# Side-chain swaps in a minibinder for a nucleotidyltransferase family protein

The starting design is a 73-residue helical minibinder that rests mainly on its third and fourth helices against a nucleotidyltransferase family protein from the Alteromonas/Salinimonas group. All structures and binding changes described here are computed, not measured.

Target sequence: MSVVLGVAILAAGKGRRFGGNKLLATLGSGQCLLDHTLTQCSPLSAVPVVVVSGAYHDALSQHPFSTEISLVHNTHWQQGMSGSIALAVKHMQRQHPEVTHLLITLGDLPLVTTTSLRSLWDVAKTEPATIIASFWEGKATAPAIFPKQYWPVLAQLSGDQGAGMLLREGMAQSPPACIPVPHGEASVDIDTQQNLAALSS

Starting design: MSKEELKKEFREVVKEAREKKIDDKDEVYEALLKVLKENGDYNEDWGYFIEALKRKSKNVERYIFPLDPYLDN

The predicted pose of the binder on its target:
């Protein structure tokens, strides 16, 4: 059975510390942060990338994306990221049943590249039943690749169950259900206007 | 040592393991760990990675199988 990768960008948050819609803010390249993220991850996706919107859904629905995407609105975005993950999983299940693996990534990781993401996918292809997580400074986190067998668990995340706990527990199992892959590029995110300005220098 | 230089050293360990048909995962693991320690850039993240692959694999062939494509990116 061949493996087929789908990609979801979680873009539902308000960006409170940034003070506005950081994902449409312009980088030094002239490209917005979300377009940069999409450009880097779309070559890996066998199907249109899912963008999960929330706080800024109207702005994202008007945005002229350079490639075909599937925009999915999380109307309950204030309740946290778990709902966005569940929506991405359900969309892939309904629209693209051939997808076997889901890369969940964030819209605010400016140093993540197609090459750095391909390193995760290459490990996932050799261990197709195993969760592959970005790992830096002792943290297993997104971008992460989830085999389809874990999608029911992802769809049921709520309350104090985060994807982070699933990753940590998977690493602790024998044999591991999650392999941590060094991915320091993922340690840099945009959280404030100052973070964005530093990258433009 | 840069990430690319580290990958280059890891590639040599993997290449030797395959060419010499090493059948002991611990020998391969210790060789990879030695690269991390001797180059002054010991990064716990890489240690977790090579240990997780060792714990996942049943033999040397399965241990090094994921490393090849990862190290070539």
């Amino acid at each position: 059975m061949s493996v087929v990768l789908g990609v979801a960008i979680l873009a539902a948050g308000k960006g409170r510390r940034f003070g506005g819609n950081k994902l449409l803010a312009t980088l030094g390249s002239g490209q917005c942060l979300l377009d940069h993220t999409l450009t880097q991850c779309s070559p890996l996706s066998a199907v249109p990338v899912v963008v999960v919107s929330g706080a800024y859904h109207d702005a994202l629905s008007q945005h002229p994306f350079s490639t075909e995407i599937s925009l999915v609105h999380n109307t309950h975005w204030q309740q946290g990221m778990s709902g966005s993950i569940a929506l991405a999983v359900k969309h892939m299940q309904r629209q693209h049943p051939e997808v076997t693996h889901l890369l969940i990534t964030l819209g605010d990781l400016p140093l993540v590249t197609t090459t750095s993401l391909r390193s995760l996918w290459d490990v996932a292809k050799t261990e197709p039943a195993t969760i592959i997580a970005s790992f830096w400074e002792g943290k297993a986190t997104a971008p992460a690749i989830f085999p389809k067998q874990y999608w029911p668990v992802l769809a049921q995340l709520s309350g104090d169950q985060g994807a982070g706990m699933l990753l940590r527990e998977g690493m602790a199992q024998s044999p591991p259900a999650c392999i941590p892959v060094p991915h320091g590029e993922a340690s840099v995110d945009i959280d404030t206007q100052q973070n964005l300005a530093a990258l433009s220098s | 040592m840069s990430k690319e230089e580290l990958k280059k050293e890891f590639r040599e360990v993997v290449k030797e393991a395959r060419e010499k048909k090493i059948d002991d995962k611990d020998e391969v693991y210790e060789a990879l760990l030695k690269v991390l320690k001797e180059n002054g850039d010991y990064n716990e993240d890489w240690g977790y990675f090579i240990e997780a692959l060792k714990r996942k694999s049943k033999n040397v062939e399965r241990y090094i199988f994921p490393l090849d494509p990862y190290l070539d990116n």

On binder helix 3, F49 lies against a nonpolar patch formed by target V123, I179, V181 and P182, while D45, R55 and K56 hydrogen-bond to target loops. Helix 4 meets the target helix bearing S119, D122 and T126. Every swap alters the binder and is judged against the current lead, initially this design.

## Trial 1: Y70Q

What happens when glutamine replaces this helix 4 tyrosine?

Prediction: Binding is expected to be much weaker. Y70 touches target S119, V123 and V181 and hydrogen-bonds to the P182 backbone. The variant has no reliable pose, so lost ring packing is only a plausible cause.

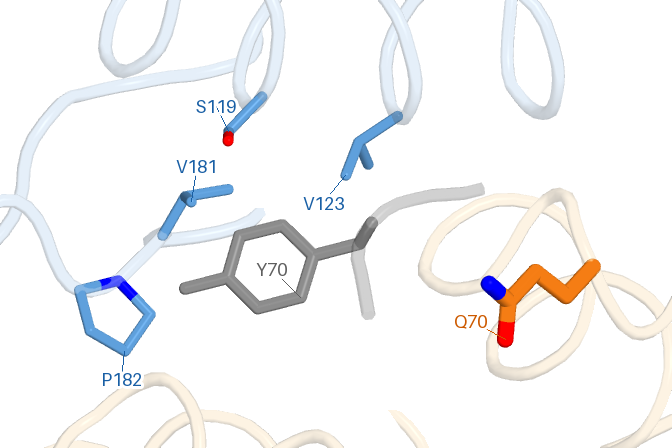
Y70Q overlaid on the earlier pose, with the old side chain gray, the new one orange, and target S119, V123, V181 and P182 blue. Throughout, dashed lines are the polar contacts of just the one model drawn; some don't hold up in repeat predictions, and the text doesn't count them.

## Trial 2: F49L

How does leucine compare with phenylalanine on helix 3?

Prediction: By the model, the variant is far less likely to bind, and it cannot be placed with confidence. Leucine is nonpolar too, but may be too small to span target V123, I179, V181 and P182 as the ring does.

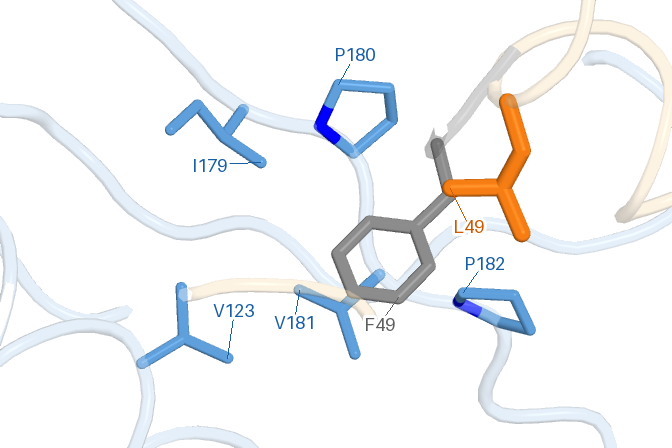
F49L overlaid on the earlier pose, beside target V123, I179, V181 and P182.

## Trial 3: K56Y/P69H

What do aromatic rings do at these helix 3 and 4 positions?

Prediction: Modelled binding is greatly reduced. K56 lies along target E127 and hydrogen-bonds to T130 and the P176 backbone, while binder P69 touches target D122. No dependable pose emerges, and neither swap can be singled out.

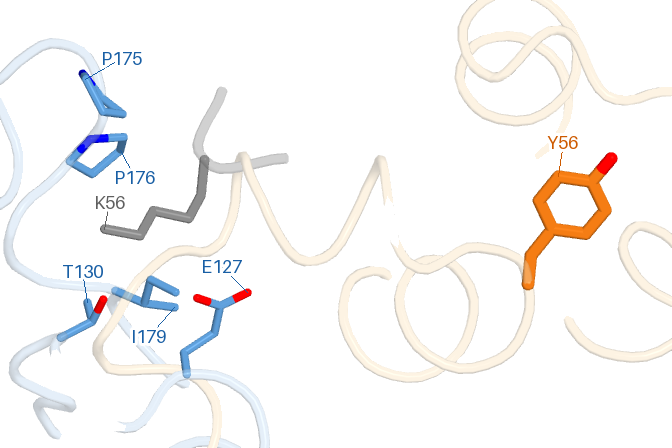
K56Y overlaid on the earlier pose, near target E127, T130 and P176.

## Trial 4: A52I/L53I

How do neighboring isoleucines fare on helix 3?

Prediction: Computed binding is weaker. I52 retains alanine's contact with target P180 and adds M171 and P176, while I53, like leucine, meets target I179. The added contacts do not explain the decline, though beta-branched residues generally suit helices less well.

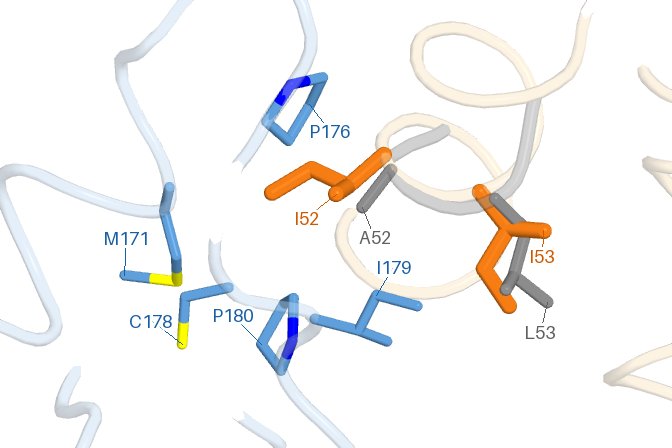
A52I/L53I with target M171, P176, I179 and P180.

## Trial 5: P66I

What follows when isoleucine replaces this helix 4 proline?

Prediction: Binding is expected to be much stronger, and the variant becomes the current lead. Proline touches target T126, and isoleucine extends to E127 as well. The broader packing may help, as may restoring a backbone NH within the helix.

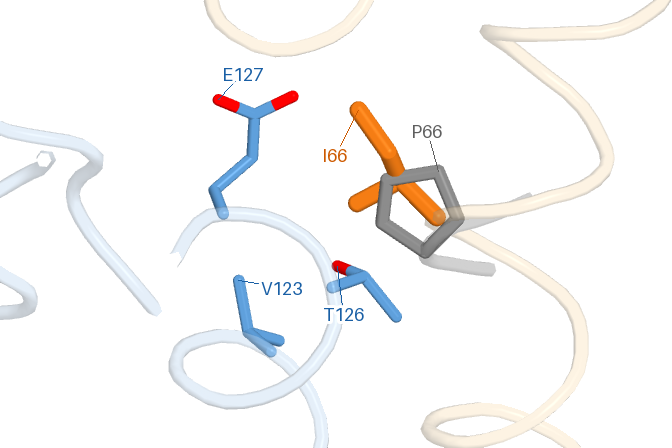
P66I with target V123, T126 and E127.

## Trial 6: F49Y/R62Q

What comes of a ring hydroxyl at 49 and a neutral amide at 62?

Prediction: Modelled binding is much weaker. Y49 stays on the nonpolar patch but loses target V123. In the current lead, R62 on helix 4 forms a salt bridge with target E127 and hydrogen-bonds to the T126 backbone, whereas glutamine only hydrogen-bonds to E127. Either swap could be responsible.

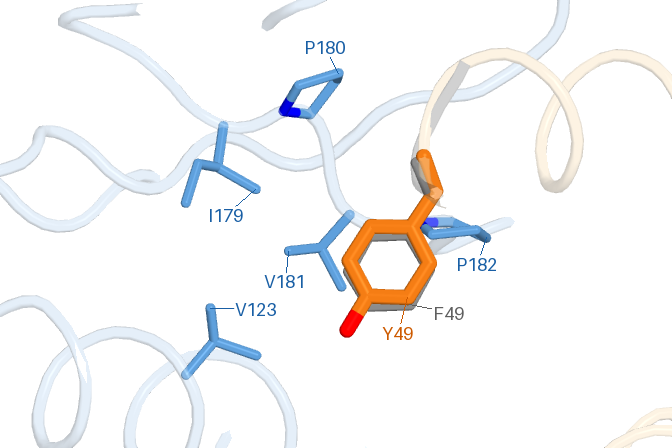
F49Y with target V123, I179, V181 and P182.

## Trial 7: R55D/Y70L

How does a helix 3 charge reversal combine with leucine at 70?

Prediction: Computed binding is sharply reduced. D55 still touches target P176 but lacks arginine's hydrogen bonds to the M171 and Q173 backbone, which a carboxylate cannot donate. L70 keeps target S119 and V123 but falls short of V181. The effects cannot be separated.

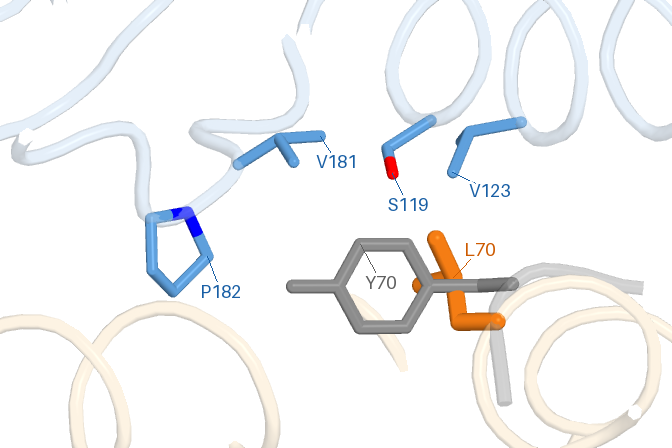
Y70L with target S119, V123, V181 and P182.

## Trial 8: D45L/Y70L

What if leucine occupies both 45, on helix 3, and 70?

Prediction: The model finds this variant far less likely to bind and gives no trustworthy pose. D45 rests against target F135 and W136 and hydrogen-bonds to the E137 backbone. Losing its polar group, the Y70 ring or both may be the cause.

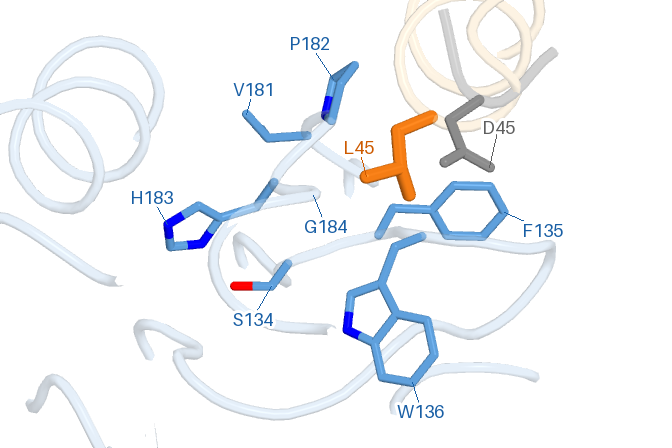
D45L overlaid on the earlier pose, near target F135, W136 and P182.

## Trial 9: K56V

What does trading lysine for a short, nonpolar valine do?

Prediction: Modelled binding is essentially unchanged, and the swap is not kept. V56 touches target E127 but gives up lysine's packing and hydrogen bonds with T130 and P176. Those bonds may yield little net gain in competition with water.

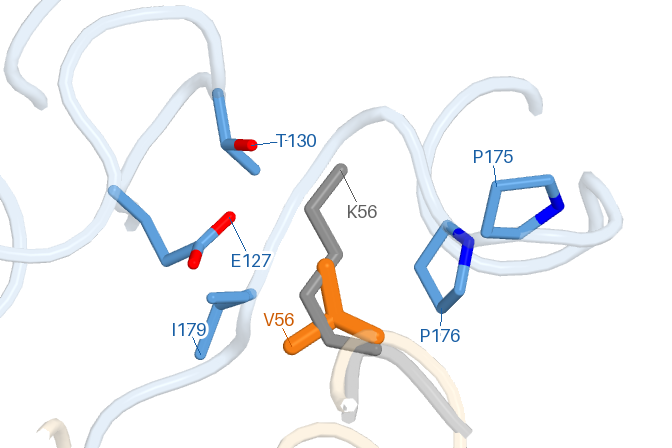
K56V with target E127, T130 and P176.

## Trial 10: D45S/F49D

How does helix 3 respond to serine at 45 and aspartate at 49?

Prediction: Computed binding is much weaker, and the placement is uncertain. Aspartate would put a charge where F49 covers nonpolar target residues, and serine may not reproduce the D45 bond to target E137. Both explanations are inferences.

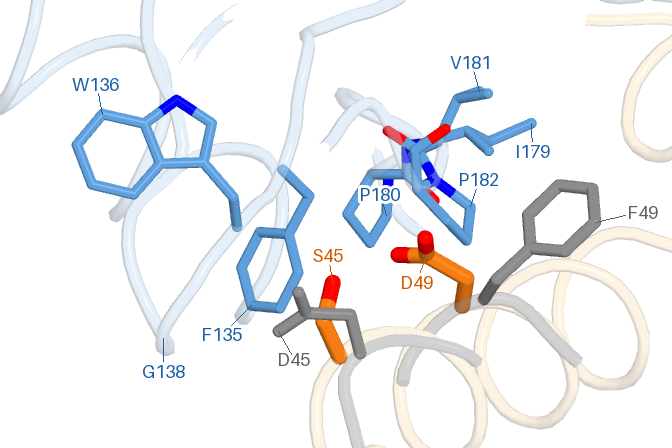
D45S/F49D overlaid on the earlier pose, near target F135, W136, I179 and V181.

## Trial 11: W46I

What results from isoleucine in place of this helix 3 tryptophan?

Prediction: Expected binding is greatly reduced. Both residues touch target P182, but contacts change elsewhere: binder K3 loses its salt bridge to target E185, binder P69 leaves target T126, and binder Y70 exchanges target S119 for P182. A ring at 46 may help seat the wider interface.

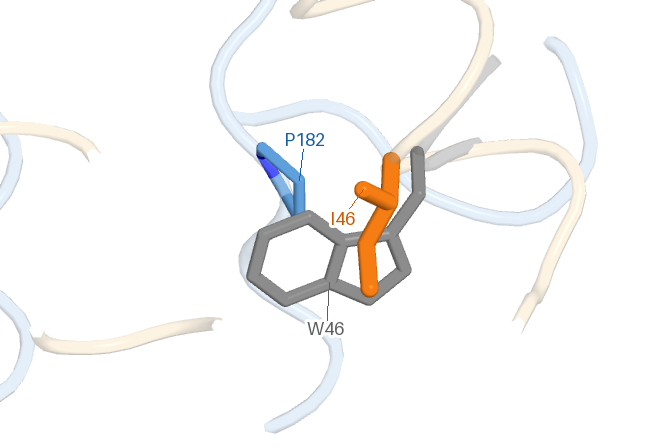
W46I with target P182.

## Trial 12: K7H/R62N

What happens when these positive residues on helices 1 and 4 are replaced?

Prediction: The variant is far less likely to bind, by the model. Neither new residue holds a lasting target contact. K7 only grazes target S119, whereas R62 bonds to target T126 and E127, making R62N the likelier, though unproven, cause.

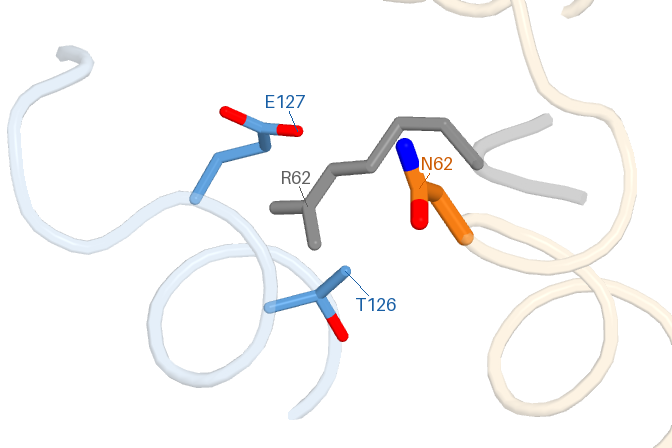
R62N with target T126 and E127.

## Trial 13: W46Y/P69A

How do tyrosine at 46 and alanine at 69 fare together?

Prediction: Modelled binding is improved, and both swaps join P66I in the current lead. Y46 keeps a ring against target P182, and A69 keeps target D122 but loses T126. Binder D45 gains target P182 and binder N73 gains target S119, while F49 and Y70 leave target V123. Alanine may steady helix 4, but neither swap can take sole credit.

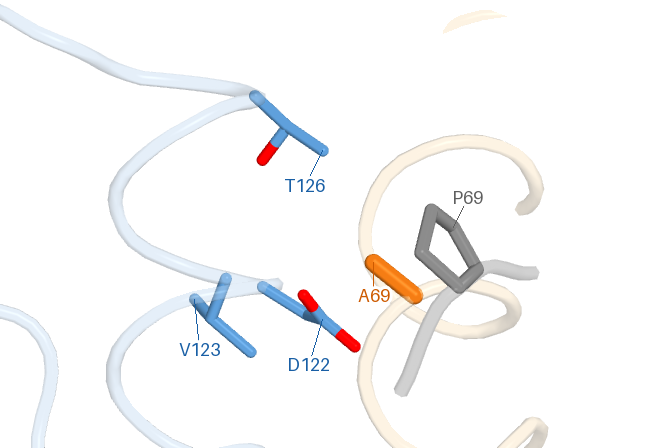
P69A with target D122, V123 and T126.

## Trial 14: D45R

What does reversing the charge at 45 do?

Prediction: Binding is computed to be much weaker. Arginine still touches target F135 and P182 but loses W136 and the hydrogen bond to the E137 backbone. This site seems to suit aspartate's short reach, its charge or both.

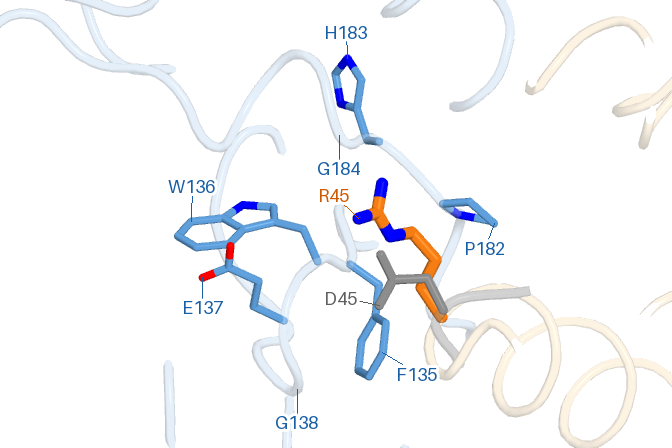
D45R with target F135, W136, E137 and P182.

## Trial 15: R62L

How does leucine compare with arginine at 62?

Prediction: Modelled binding is sharply reduced. Leucine makes no lasting target contact, the binder shifts, and its R55 loses the bond to target M171. This single swap suggests that arginine's bonds to target T126 and E127 help anchor the pose.

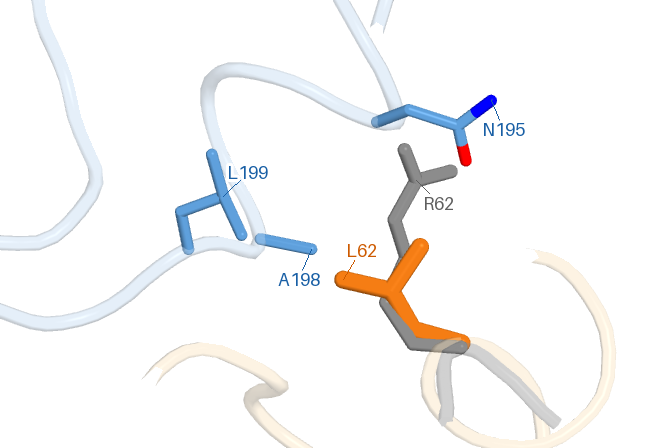
R62L with the old binder overlaid on the new pose, near target N195, A198 and L199.

## Trial 16: R62Y/N73R

What follows from tyrosine at 62 and arginine at the binder's C-terminus?

Prediction: The variant is less likely to bind, by the model. Y62 hydrogen-bonds to target T126 and E127, and binder K56 takes over the salt bridge. R73 loses asparagine's contacts with target R118, S119 and D122, and binder A69 also leaves D122. Either swap may contribute.

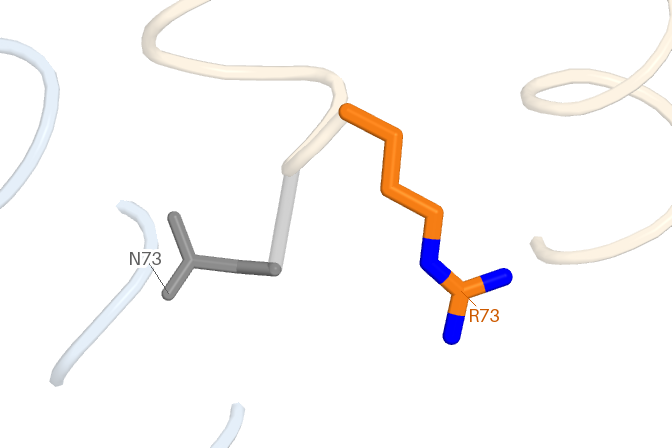
N73R with the old binder overlaid on the new pose and no target residue near enough to draw.

## Trial 17: R62Y/I66R

What if arginine moves one helical turn, to 66, with tyrosine at 62?

Prediction: Computed binding is weaker. Y62 has no persistent target contact here. R66 keeps isoleucine's packing against target E127, forms a salt bridge with it and touches T126. The relocated charge apparently cannot make up for replacing both R62 and I66.

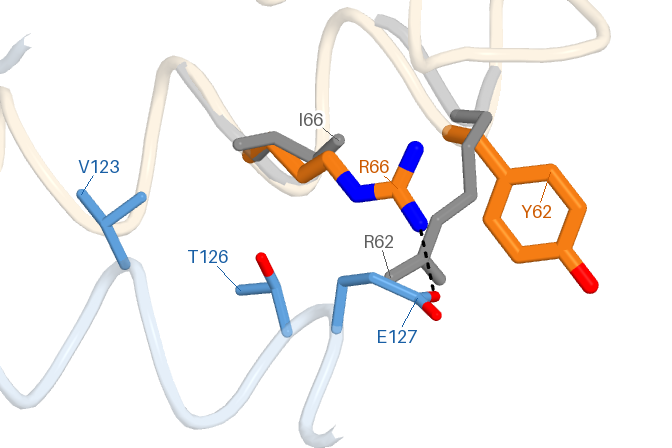
R62Y/I66R with target V123, T126 and E127.

## Trial 18: Y48I

What does isoleucine do in place of this helix 3 tyrosine?

Prediction: Expected binding is about unchanged, and the swap is not kept. Both side chains rest against target F135, suggesting that nonpolar bulk suffices. Binder D45 loses target P182 but gains a hydrogen bond to the G138 backbone.

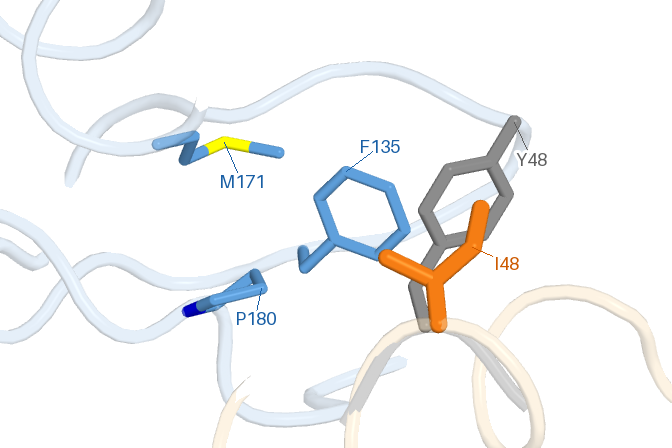
Y48I with target F135, M171 and P180.

## The final design: W46Y/P66I/P69A

The best design overall carries these three swaps, and its predicted binding is much stronger than the starting design's, with a confidently modelled interface.

Final design: MSKEELKKEFREVVKEAREKKIDDKDEVYEALLKVLKENGDYNEDYGYFIEALKRKSKNVERYIFILDAYLDN

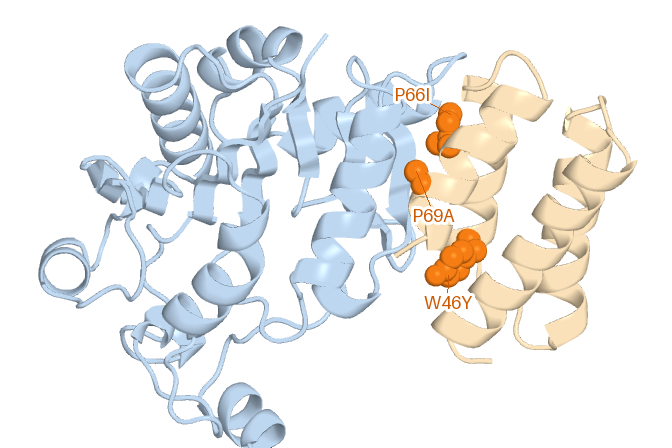
The whole final complex, with the target pale blue, the binder pale orange and the W46Y/P66I/P69A side chains as orange spheres.

## What this target wants from a binder

The predictions favor aromatic rings over the target's I179, V181 and P182: phenylalanine at binder position 49, tyrosine at 70, and tyrosine or tryptophan at 46. Around them, they favor binder D45 against the target's E137 backbone, and binder R62 and I66 against target E127. A69 is supported only together with Y46, and the backbone bonds of R55 may matter but are not tested alone.

Binder positions 48 and 56 tolerate isoleucine and valine, respectively. The predictions argue against removing the rings at 46, 49 or 70, replacing D45 or R62, or pairing isoleucines at 52 and 53, where added contacts come with weaker modelled binding.